# Fitting a minibinder to ribosomal protein bS20

A lone methionine sits at one end of a largely helical site on small ribosomal subunit protein bS20, from a Chloroflexota bacterium. Our starting design against this target is a helical minibinder of 94 residues.

Target: MPSEKARRTSVKKAERNKATRSLAKSIVSRTRKAIASGDMEAANTANAEAASVLDKAVKKGSLHPNNAARRKSRLATQVSRLV

Starting binder: MDAMEKALKRLIKEWDRDPSVSRRNKRDLRRAFRYYKRYKKADRKVRRLERKIERRGGRASRREQRRLARLRRRARRKQVRFFKQFLDVVESML

Every structure and binding effect here is computed; no binder has been made or tested. Each variant is compared with the parent, the best design so far, and edits always refer to the binder.

## Along the target's Leu54 and Val58

Leu11, in the binder's first helix, touches the target's Val58 and Leu63. What happens to binding with L11V?

Result: Predicted binding weakens, and no reliable pose emerges. Valine is shorter and branches near the backbone, so it may fill this space less well.

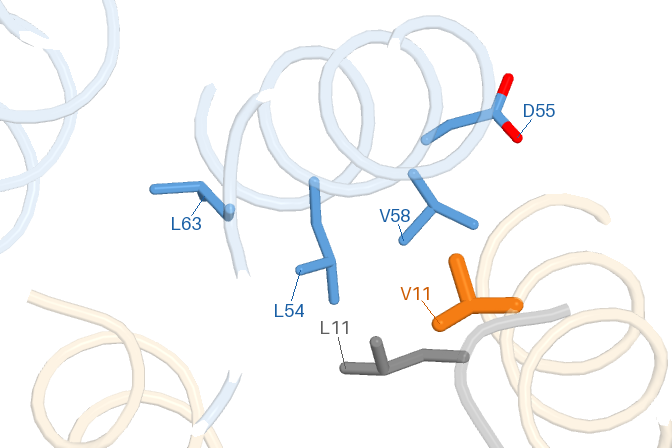
L11V near the target's Leu54, Val58 and Leu63, with the old side chain gray, the new one orange and target residues blue. These views use one predicted model apiece and draw its polar contacts as dashes; the discussion ignores those that don't recur across predictions.

Phe86, in the binder's third helix, rests against the target's Leu54. Is the complex more or less stable with F86A?

Result: It is predicted to be far less stable, with no dependable placement. A methyl group probably cannot replace the ring's nonpolar surface.

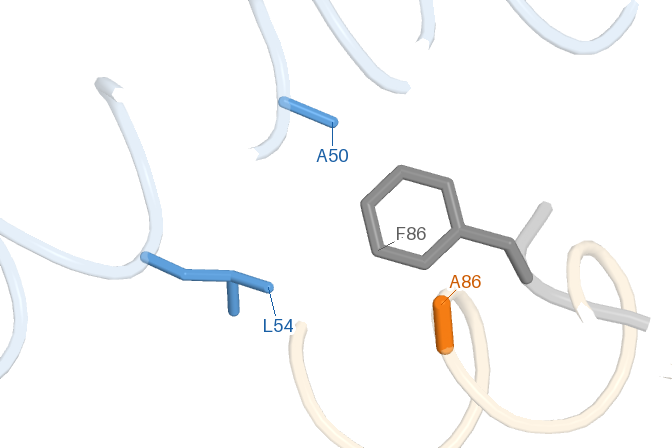
F86A beside the target's Ala50 and Leu54.

The binder's Ala7, in the first helix, meets the target's Leu54 and Asp55. What is the expected effect of A7F?

Result: Binding is expected to improve, and this variant becomes the parent. Phe7 keeps both neighbors and reaches the target's Val58. Nearby contacts rearrange, but the likely gain is more buried nonpolar surface.

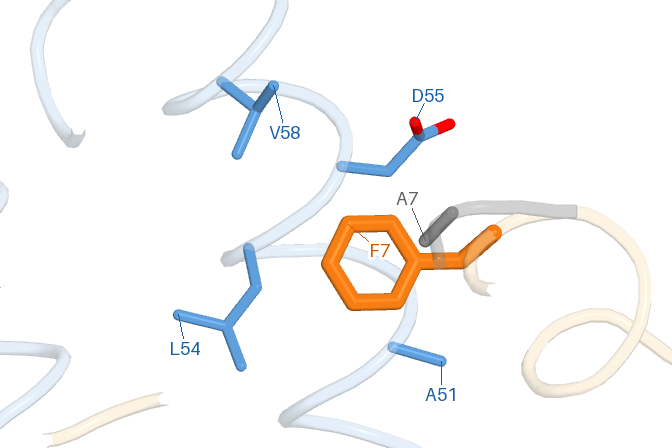
A7F among the target's Ala51, Leu54, Asp55 and Val58.

The binder's terminal Leu94 touches the target's Arg21 and Lys25, and its backbone hydrogen-bonds to Arg71. How does L94I change engagement?

Result: Modelled engagement is about the same, so the parent stays. Ile94 trades Arg21 for Ala24 and keeps the other contacts, suggesting that either shape fits.

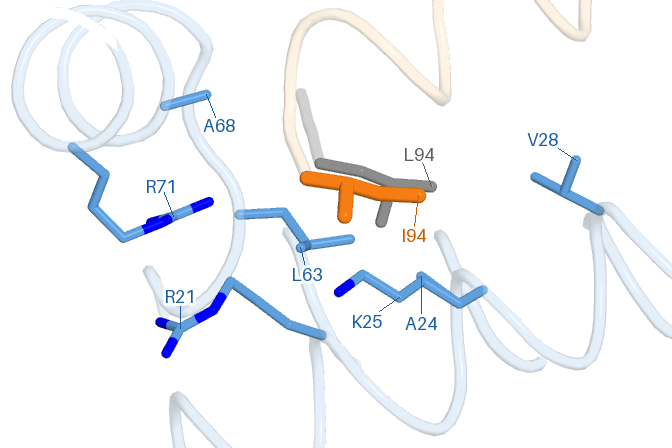
L94I near the target's Arg21, Ala24, Lys25 and Arg71.

The binder's Phe7 covers the target's Leu54, Asp55 and Val58, while its third-helix Gln79 touches Met40 and hydrogen-bonds to Asn44. How would F7D/Q79R change the interaction?

Result: It would weaken greatly in the prediction, leaving no trustworthy pose. Asp7 could repel the target's Asp55, and Arg79 could disturb the hydrogen bond, but their effects cannot be separated.

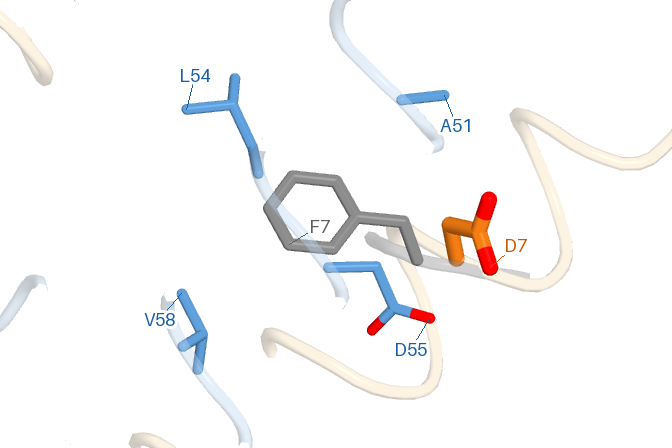
F7D, laid onto the parent's pose, near the target's Leu54, Asp55 and Val58.

## The binder's first helix and adjoining loop

The binder's Arg10 forms a salt bridge with the target's Asp55 and hydrogen-bonds to its backbone, while lying against the like-charged Lys59. What happens with R10I?

Result: Predicted binding gets much weaker, and the binder finds no convincing position. Isoleucine can make neither polar link, which probably outweighs any relief from repulsion.

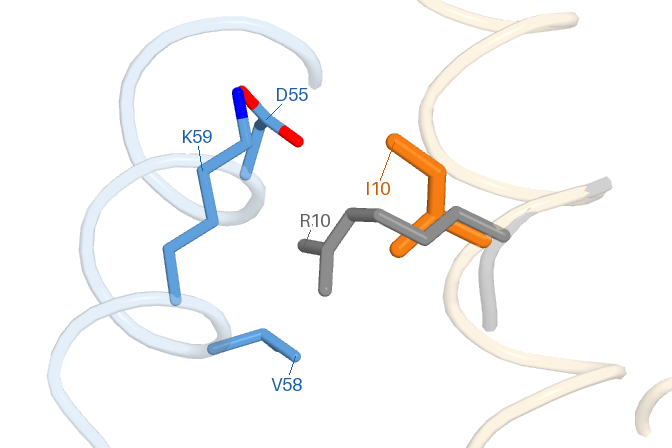
R10I facing the target's Asp55, Val58 and Lys59.

The parent's Leu11 now touches only the target's Val58. Would L11M make the complex more or less stable?

Result: Less stable, by prediction. Met11 still meets Val58, so the contacts do not explain the loss. With valine also worse, leucine's particular shape may matter.

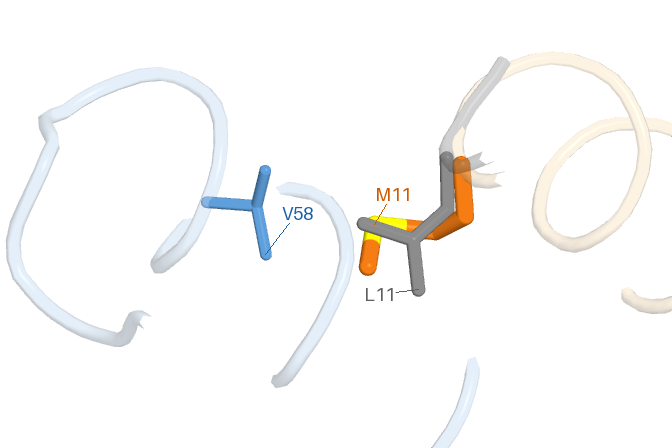
L11M next to the target's Val58.

Asp18, in a binder loop, hydrogen-bonds to the target's His64. What should we expect from D18Y?

Result: Little effect on binding is expected, and the parent stays. The pose shifts and Tyr18 lies against the target's Val58, perhaps offsetting the lost hydrogen bond.

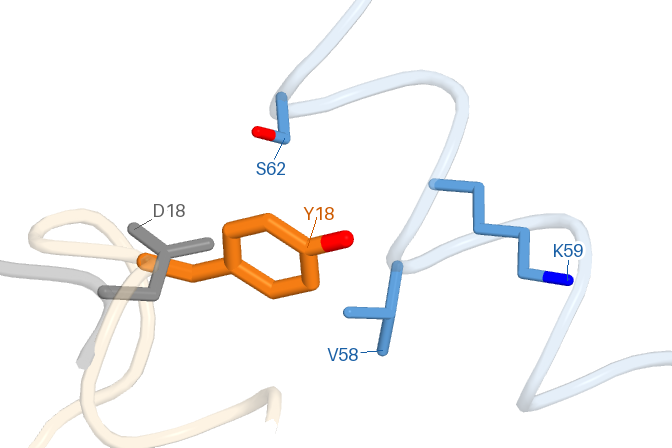
D18Y near the target's Val58, Lys59 and Ser62, with the old binder laid onto the new pose.

## Around the target's Val58 and Leu63

Met93, late in the binder's third helix, contacts the target's Leu63, His64 and Pro65. How does M93I change engagement?

Result: Predicted engagement weakens. Ile93 trades His64 for Leu54, the pose shifts, and the binder's Phe7 loses the target's Val58. Branching near the backbone may fit poorly here.

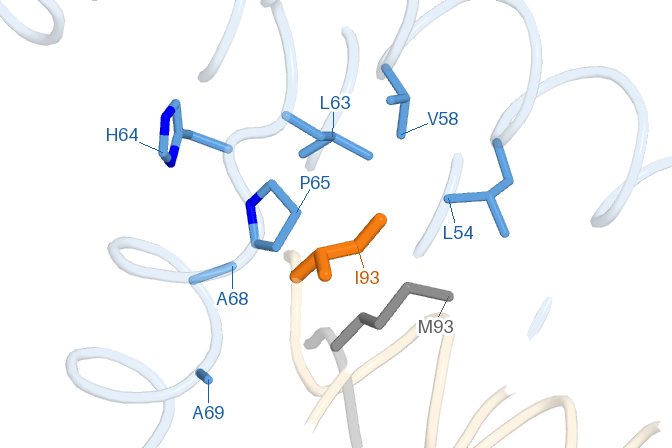
M93I among the target's Leu54, Leu63, His64 and Pro65.

With the binder's Met93 still against the target's Leu63, His64 and Pro65, how would M93P change the interaction?

Result: It would be far weaker in the model, with no reliable pose. Proline has little reach and lacks a backbone NH, so it may both lose contacts and distort the helix end.

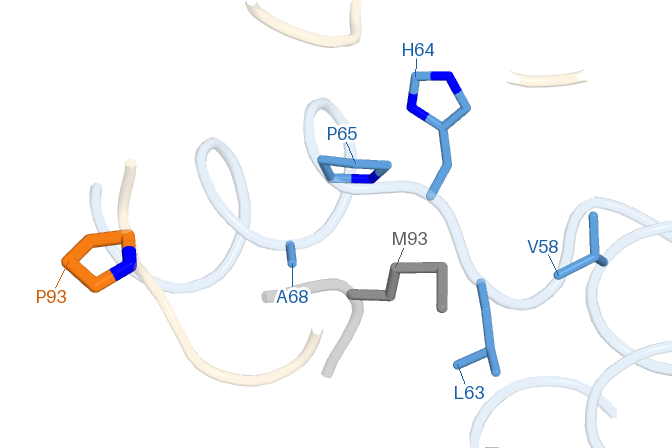
M93P, laid onto the parent's pose, near the target's Leu63, His64 and Pro65.

Glu14, in the binder's first helix, only grazes the target's Val58. What happens with E14D?

Result: Predicted binding is roughly unchanged, so the parent stays. Asp14 makes no lasting target contact, and there was probably little to lose.

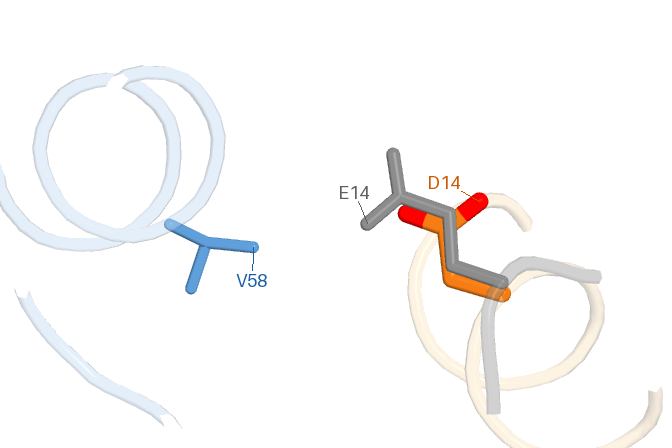
E14D near the target's Val58.

The binder's third-helix Val80 brushes the target's Ile35, while its Met93 meets Leu63, His64 and Pro65. Is the complex more or less stable with V80I/M93Y?

Result: It is predicted to be more stable, and both edits carry forward. Ile80 reaches the target's Met40, and Tyr93 touches Thr20 and Leu63. The binder's Arg10 loses its hydrogen bond to the Asp55 backbone. Larger side chains may cover more surface, but neither edit can claim the gain alone.

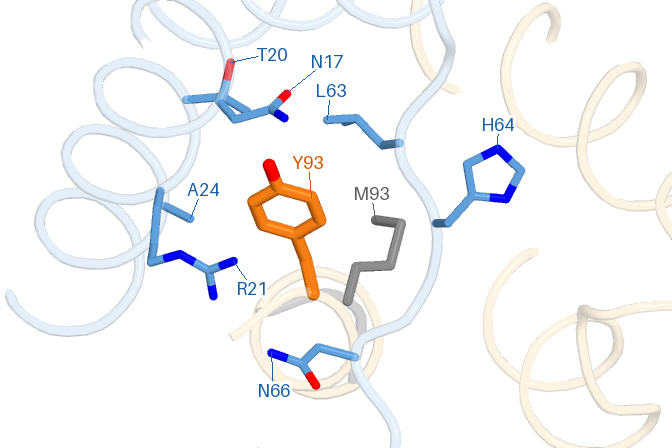
M93Y near the target's Thr20, Leu63 and His64.

## The Ile35 and Met40 end of the target

Phe83, in the binder's third helix, contacts the target's Thr31, Ala34, Ile35, Met40, Ala43 and Asn44. What is the expected effect of F83I?

Result: It is expected to enhance binding, giving a new parent. The pose shifts, and Ile83 touches just Ile35 and Asn47. A smaller nonpolar side chain may let the helix seat better, though the contacts alone do not explain the gain.

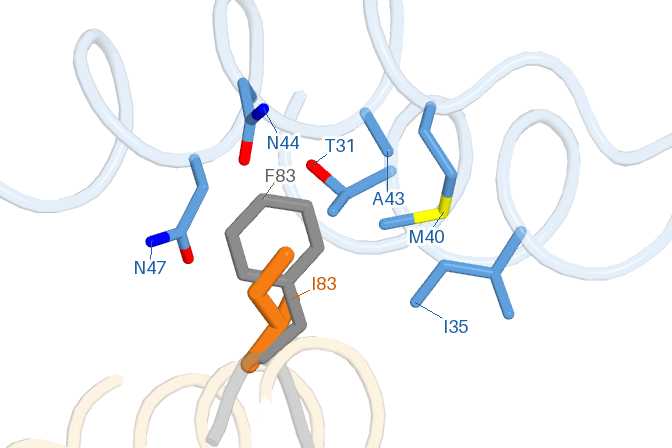
F83I near the target's Ile35, Met40 and Asn47, with the old binder laid onto the new pose.

The binder's Ile83 now lies against the target's Ile35 and Asn47. How does I83Q change engagement?

Result: Computed engagement weakens sharply. Gln83 keeps Asn47 and gains a hydrogen bond to the target's Asn44, but loses Ile35. The new bond apparently cannot repay the lost nonpolar contact.

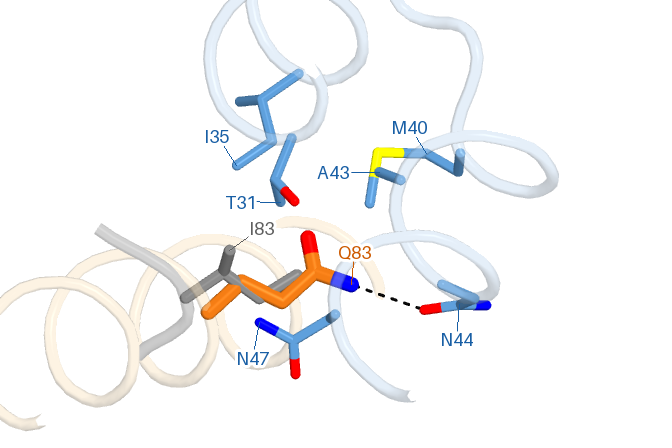
I83Q among the target's Ile35, Asn44 and Asn47.

The binder's Arg10 pairs with the target's Asp55 near Lys59, and its Gln79 touches Met40 and hydrogen-bonds to Asn44. How would R10Y/Q79A change the interaction?

Result: It is predicted to weaken. Tyr10 meets the target's Arg71 instead, and Ala79 only skims the target's Leu82. Both polar links disappear, and either loss could be responsible.

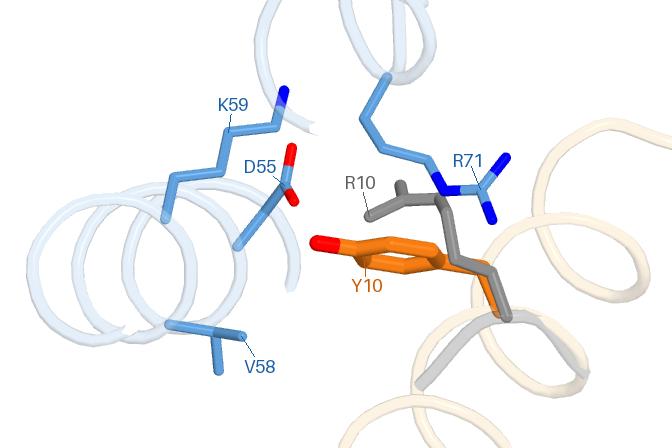
R10Y near the target's Asp55, Lys59 and Arg71, with the old binder laid onto the new pose.

Arg76, in the binder's third helix, lies against the target's Met40. What happens with R76V?

Result: Predicted binding gets much weaker. The pose shifts, and Val76 scarcely reaches Met40. Arginine's long carbon chain probably supplies reach that valine lacks.

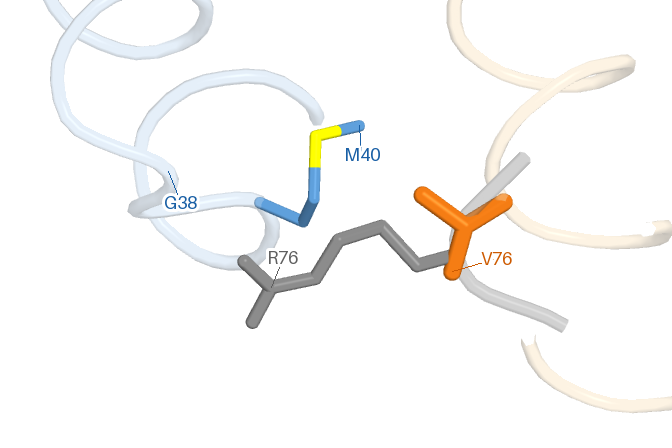
R76V beside the target's Gly38 and Met40.

## The whole interface

The best design carries A7F/V80I/F83I/M93Y. It is predicted to bind far better than the start, with a confidently modelled interface.

Final binder: MDAMEKFLKRLIKEWDRDPSVSRRNKRDLRRAFRYYKRYKKADRKVRRLERKIERRGGRASRREQRRLARLRRRARRKQIRFIKQFLDVVESYL

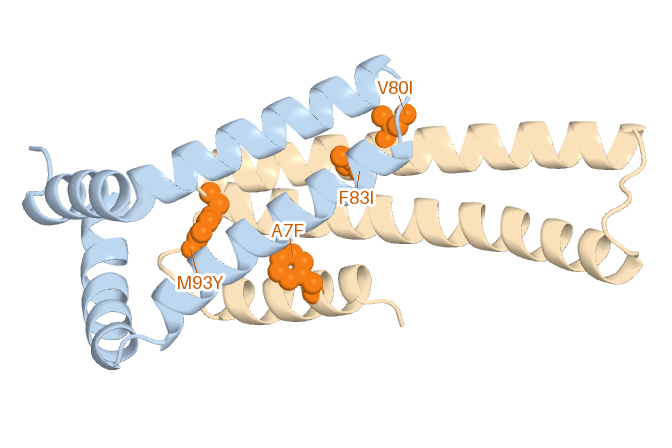
The final complex, with the target pale blue, the binder pale orange and side chains that differ from the start as orange spheres.

The predictions favor substantial nonpolar side chains along the target's Ala50, Ala51, Leu54 and Val58: the binder's Phe7, Leu11 and Phe86, joined in the final pose by Tyr93. Around the target's Ile35 and Met40, they favor isoleucine at binder position 83 and a long side chain at 76. Ile80 also sits here, though its benefit is known only in combination with Tyr93.

Among polar contacts, the predictions favor keeping the binder's Arg10 opposite the target's Asp55. They also support keeping Gln79 against the target's Asn44, less firmly because it changes only in paired edits. Binder positions 14, 18 and 94 tolerate the replacements tried.

The modelled outcomes argue against shrinking binder residues 11, 76 or 86, putting methionine at 11, making 83 polar, removing the positive charge at 10, or placing isoleucine or proline at 93.